Side-chain swaps in an antibody Fv against a bacterial HMA domain-containing protein

The target is a bacterial HMA domain-containing protein: MEKNILKFKTSINCGGCIAKVTPYLDSVKGITKWEVDTTDKNKVLSVISDEVVESDIVNAVQQAGFKIEKIN

The starting Fv, with VH and VL each numbered sequentially, is: VH: QVQLVQSGAEVRKPGASVKVSCKASGDSFSKRLMSWVRQAPGQGLEWMGGIIAIYDFANYAQAFQGRVTITANESTSTAYMELSSLRSEDTAIYYCARSELRGAEFDYWGAGTLVTVSS VL: DIQMTQSPSTLSASIGDRVTITCRASEGDADRFAWYQQKPGKAPKLLIYKASTLASGAPSRFSGSGSGTDFTLTISSLQPDDFATYYCQQKLVLIITFGGGTKLEIK

All structures and binding effects described here are computed estimates, and only experiments could confirm them.

The first variant combines VH L101Q and VL R32N. VH Leu101, in CDR-H3, lies against target Asp26 and Ser27, while VL Arg32, in CDR-L1, has no consistent partner on the target. Relative to the starting design, which is the current lead, predicted binding deteriorates sharply. No reliable bound arrangement emerges, and neither swap is kept. Replacing a hydrophobic leucine with a polar amide may weaken the packing, but the VL swap could also contribute.

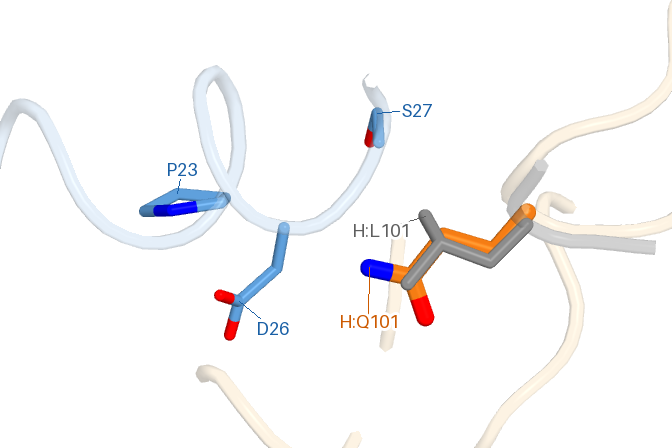
VH L101Q beside target Pro23, Asp26 and Ser27, with the old side chain in gray, the new one in orange and target residues in blue. Throughout, dashed lines are the polar contacts of just the one model drawn; the text goes by what most predictions agree on, which may be fewer bonds.

The next variant pairs VH Y55P with VL L94Y. VH Tyr55, in CDR-H2, touches target Thr22, Pro23 and Asp26 and hydrogen-bonds to the aspartate. VL Leu94, in CDR-L3, covers target Pro23, Tyr24 and Ser27 and makes a backbone hydrogen bond to Gln63. Predicted affinity is far lower than that of the current lead, and the new contacts cannot be assigned. Proline lacks the aromatic ring and hydroxyl of tyrosine, and tyrosine may be too large for the leucine's place, so either swap could be responsible.

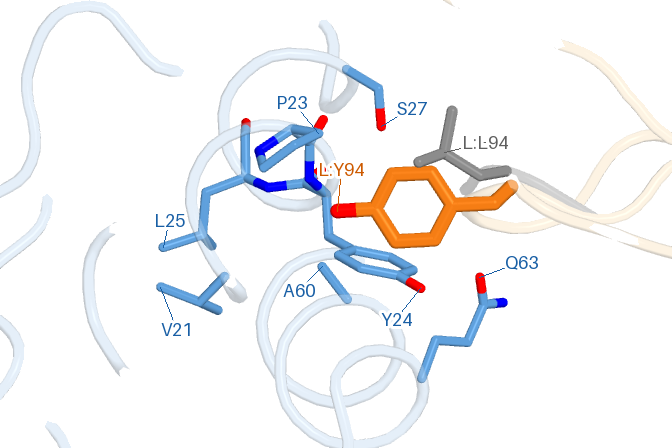
VL L94Y, overlaid on the earlier design's pose, near target Pro23, Tyr24, Ser27 and Gln63.

VH L101T and VL E27A replace the leucine over target Asp26 and Ser27 and a CDR-L1 glutamate that grazes target Asn59. Under these swaps, modelled binding is much worse, and the Fv finds no dependable position. The shorter, more polar threonine may cover the target helix poorly, although its effect is not separated from the loss of the glutamate.

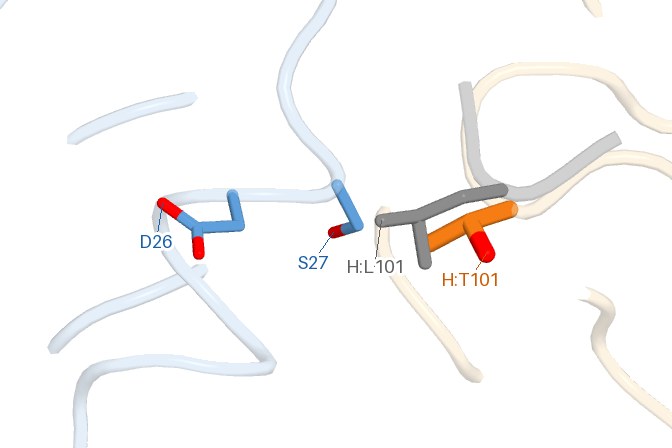
VH L101T with target Asp26 and Ser27.

Another variant carries VH F57L and N59R with VL L92A and L94F. In CDR-H2, VH Phe57 rests on target Pro23 and Tyr24, and VH Asn59 brushes that tyrosine. In CDR-L3, VL Leu92 contacts target Asn59, VL Leu94 contacts target Pro23, Tyr24 and Ser27, and both make backbone hydrogen bonds to target Gln63. Should these swaps be made, recognition of the target is expected to deteriorate severely. With no credible complex to inspect, lost packing from alanine and crowding from phenylalanine or arginine remain only possibilities.

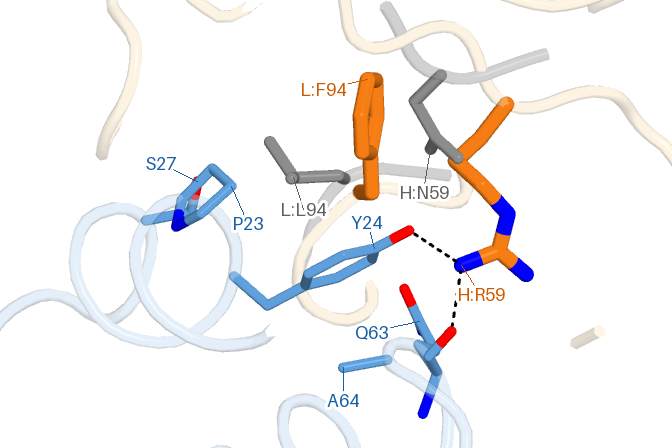
VL L94F and VH N59R near target Pro23, Tyr24, Ser27 and Gln63.

VH R32Y, F57L and A104S are then combined with VL R32K. Of the original residues, only VH Phe57 consistently meets the target, at Pro23 and Tyr24. Assuming the binder acquires these swaps, the complex is predicted to be less stable, so the starting design remains the current lead. VH Leu57 retains both partners, and the other new residues make no lasting contact. Elsewhere, VH Tyr55 loses its packing against target Thr22 and Asp26, and VH Arg102 loses contact with target Val28. This suggests an indirect shift of the loops that cannot be traced to one swap.

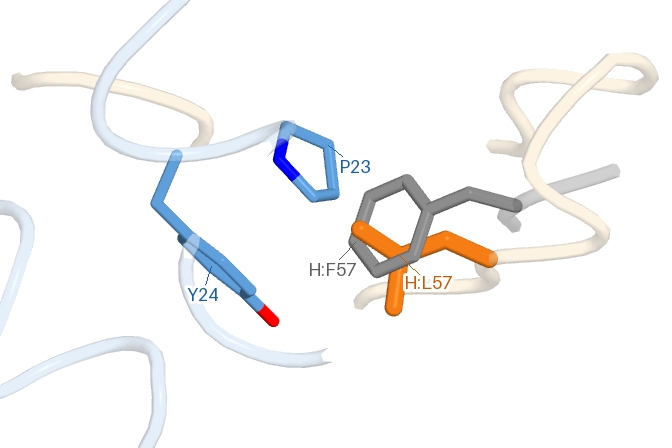
VH F57L with target Pro23 and Tyr24.

The following variant joins VH L101Y to VL R32E, L92D and L94I. VL Arg32 has no regular target contact, whereas the three leucines together touch target Pro23, Tyr24, Asp26, Ser27, Asn59 and Gln63. Relative to the current lead, computed binding deteriorates greatly, leaving no trustworthy interface. One possible cause is repulsion, since two new carboxylates enter VL loops facing the target helix that carries Asp56. The changes in shape at the other positions may matter too.

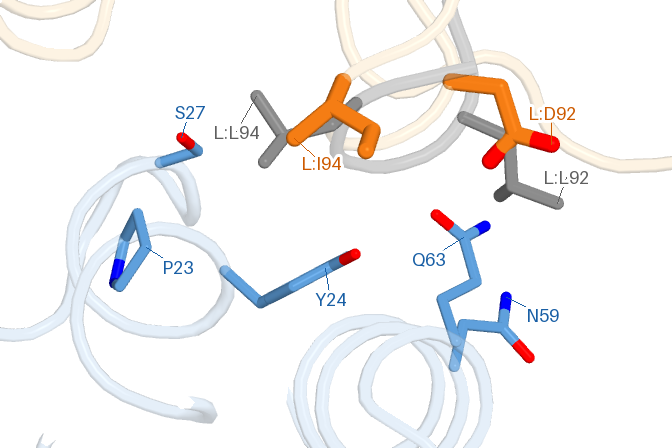
VL L94I and L92D near target Pro23, Tyr24, Ser27, Asn59 and Gln63.

VL I95R alone changes a CDR-L3 isoleucine that only skims target Gln63. Predicted affinity is similar to that of the current lead, and the swap is not adopted. Arginine makes the same marginal contact, so this position probably has enough exposure to solvent to accommodate a long, charged side chain.

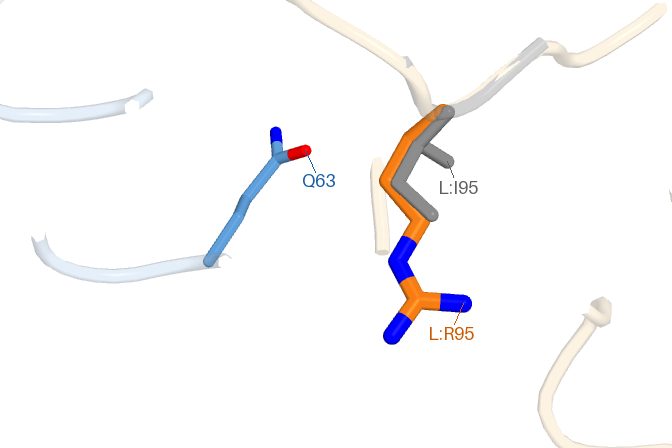
VL I95R with target Gln63.

VL L92S and V93Y alter adjacent CDR-L3 residues. VL Leu92 engages target Asn59 and Gln63, while VL Val93 sits among target Tyr24, Asn59, Ala60 and Gln63. Under this pair, binding is predicted to be far worse, and no bound position is well defined. The valine reaches both helical segments of the site, where a tyrosine ring may not fit. Serine also removes hydrophobic surface next door, which offers a second explanation.

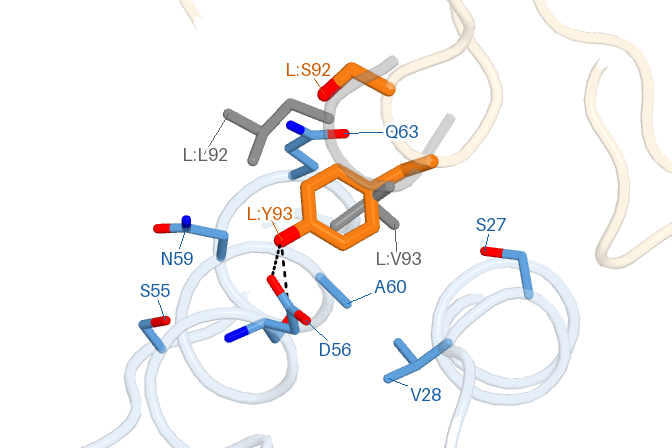
VL V93Y and L92S near target Ser27, Asp56, Asn59, Ala60 and Gln63.

VL D29N changes a CDR-L1 aspartate lying close to target Asp56. Should this swap be made, recognition of the target is predicted to improve, and the variant becomes the current lead. VL Asn29 forms no persistent target contact. Asparagine is about the size of aspartate but neutral, so the gain most likely comes from relieving repulsion between two negative charges.

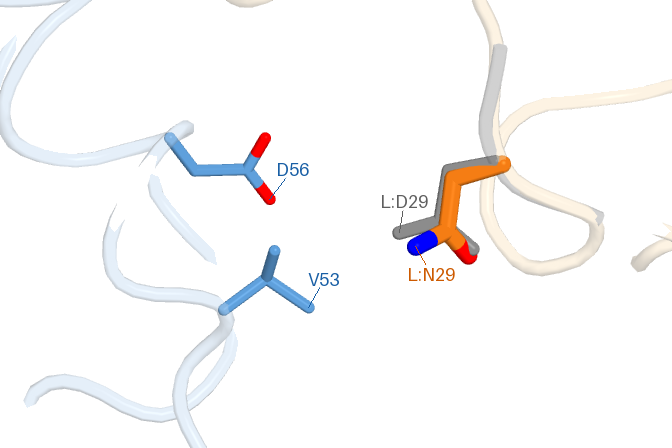
VL D29N with target Val53 and Asp56.

On this background, VH F57L and R102K are combined with VL L94S and I95T. VH Arg102, in CDR-H3, hydrogen-bonds to the backbone of target Asp26 and Ile31 and leans on Ser27 and Val28. VH Phe57 and VL Leu94 share target Pro23 and Tyr24, and VL Ile95 now rests against target Gln63. With all four swaps acquired, the modelled complex is much less stable, and its geometry is uncertain. Lysine keeps the charge but may not reproduce arginine's spread of hydrogen bonds, and serine and threonine offer less hydrophobic surface.

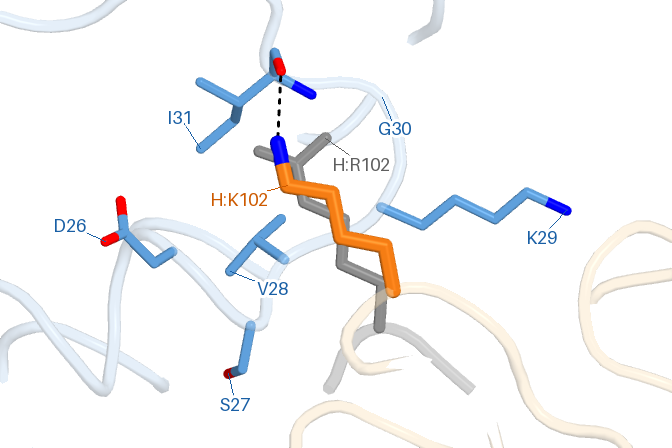
VH R102K beside the target stretch from Asp26 to Ile31.

VH L33F, in CDR-H1, and VL I96V, in CDR-L3, change two residues without sustained target contact. Relative to the current lead, predicted binding improves, and both swaps are carried forward. Neither new side chain engages the target, but VH Asn59 gains a hydrogen bond to target Tyr24. Repacking within the Fv may position that asparagine better, though the contribution of each swap is unknown.

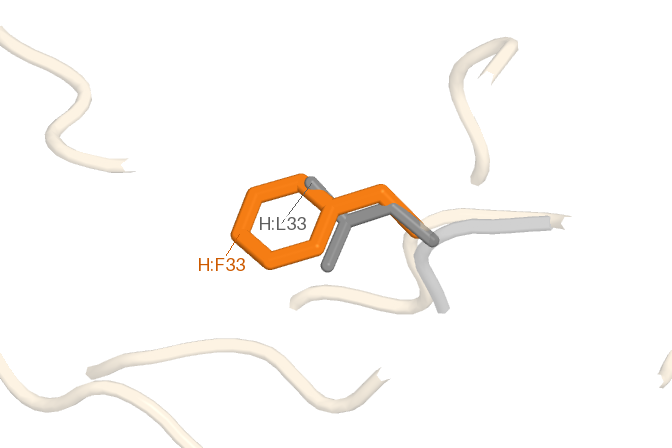
VH L33F, with no target residue near enough to be drawn.

The next variant contains VH I52L, Y55N and R102F with VL L92F. VH Ile52 lightly touches target Pro23, VH Tyr55 contacts target Thr22, Pro23 and Asp26, and VH Arg102 bonds to the target backbone while lying along Ser27 to Lys29. VL Leu92 meets target Asn59 and Gln63. Computed affinity is far lower than that of the current lead, with no convincing placement of the Fv. A phenylalanine side chain cannot donate arginine's hydrogen bonds, and asparagine lacks tyrosine's reach, so several contacts may fail together.

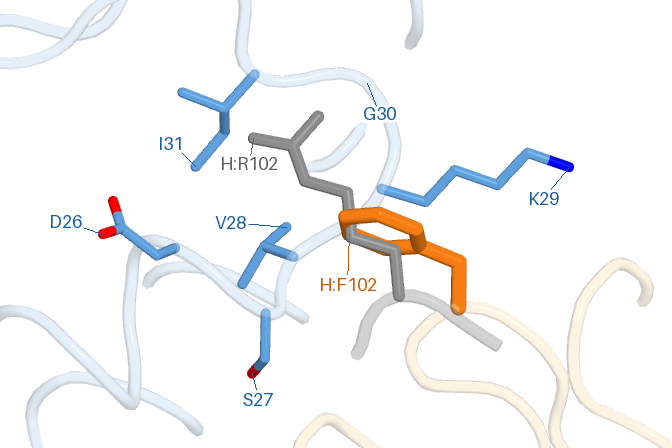
VH R102F beside target residues Asp26 to Ile31.

VH L101Y and R102N are confined to CDR-H3. The leucine covers target Asp26 and Ser27, and the arginine spans Ser27 to Lys29 and bonds to the backbone of Asp26 and Ile31. Under these swaps, predicted binding is worse. VH Tyr101 preserves the leucine's contacts, but VH Asn102 touches only target Ser27 and makes neither hydrogen bond. The shortened side chain at VH 102 is therefore the likelier cause, although it is not tested alone.

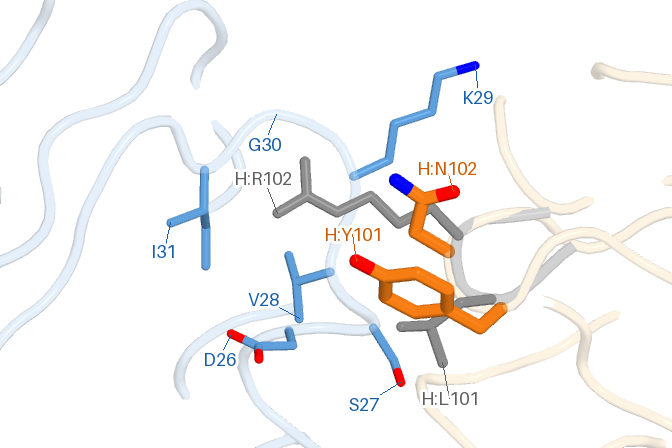
VH R102N and L101Y along target Asp26 to Ile31.

VH I54M and F57L are next combined with VL R32K and L92I. VH Ile54 has no regular target partner, and VH Phe57 lies on target Pro23 and Tyr24. VL Arg32 by now forms a salt bridge with target Asp56, and VL Leu92 contacts target Asn59 and Gln63. Should these swaps be made, recognition is expected to improve, and all four enter the current lead. Each new residue repeats its predecessor's contact pattern, while VH Arg102 loses its bond to target Ile31 and VL Leu94 loses contact with target Pro23. The contacts do not explain the gain.

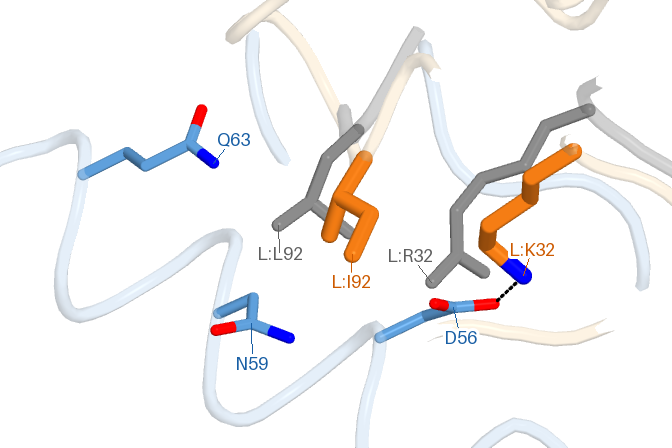
VL L92I and R32K with target Asp56, Asn59 and Gln63.

VL A55Q replaces a CDR-L2 alanine that has no consistent contact with the target. Assuming the binder acquires it, the complex is predicted to be about as stable as before, and the swap is left out. Glutamine also finds no partner, probably because the position lies outside the interface.

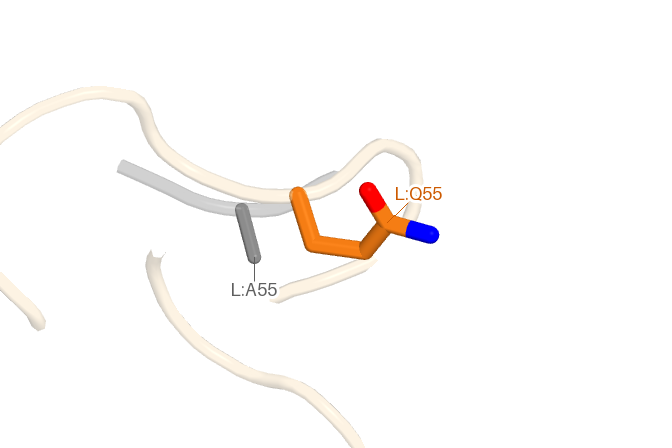
VL A55Q, with no target residue within drawing distance.

VH L57M and N59I return to CDR-H2. VH Leu57 touches target Pro23 and Tyr24, and VH Asn59 both packs against and hydrogen-bonds to that tyrosine. Relative to the current lead, modelled binding deteriorates, and neither swap is kept. The packing survives, and VL Asp31 no longer sits near the like-charged target Glu51, but isoleucine cannot form the hydrogen bond. That loss plausibly accounts for the result, though the more flexible methionine may share in it.

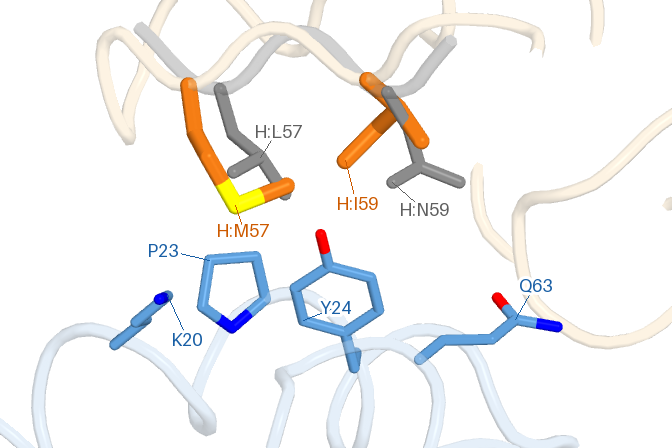
VH L57M and N59I near target Lys20, Pro23, Tyr24 and Gln63.

The best design overall carries VH L33F, I54M and F57L with VL D29N, R32K, L92I and I96V. It is predicted to bind far better than the starting Fv, and its interface is modelled with confidence.

Its sequence is: VH: QVQLVQSGAEVRKPGASVKVSCKASGDSFSKRFMSWVRQAPGQGLEWMGGIIAMYDLANYAQAFQGRVTITANESTSTAYMELSSLRSEDTAIYYCARSELRGAEFDYWGAGTLVTVSS VL: DIQMTQSPSTLSASIGDRVTITCRASEGNADKFAWYQQKPGKAPKLLIYKASTLASGAPSRFSGSGSGTDFTLTISSLQPDDFATYYCQQKIVLIVTFGGGTKLEIK

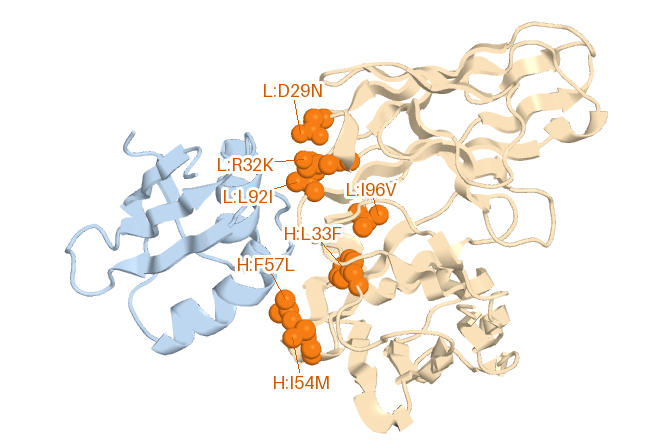
The whole final complex, with the target in pale blue, the binder in pale orange and side chains that differ from the start as orange spheres.

Against this target, the predictions favor moderately sized aliphatic side chains across the two helical segments. VL Ile92, Val93 and Leu94 cover target Tyr24, Ser27, Asn59, Ala60 and Gln63, with backbone hydrogen bonds to the glutamine. VH Leu57 lies on target Pro23 and Tyr24, and VH Leu101 on target Asp26 and Ser27. Around this packing, the favored polar groups are VH Tyr55 for target Asp26, VH Arg102 for that residue's backbone and the adjoining loop, and VH Asn59 for target Tyr24. Near target Asp56, the preferred design has a neutral residue at VL 29 and a positive one at VL 32.

The predictions argue against negative charge near target Asp56. They also disfavor variants that put aromatic or small polar residues at VL 92 to 94, place glutamine or threonine at VH 101, or replace the hydrogen-bonding side chains at VH 55, 59 and 102, although these cautions rest on swaps made in combination. The predicted gains come from conservative changes that remove a repulsion or modestly reshape side chains in and around the interface.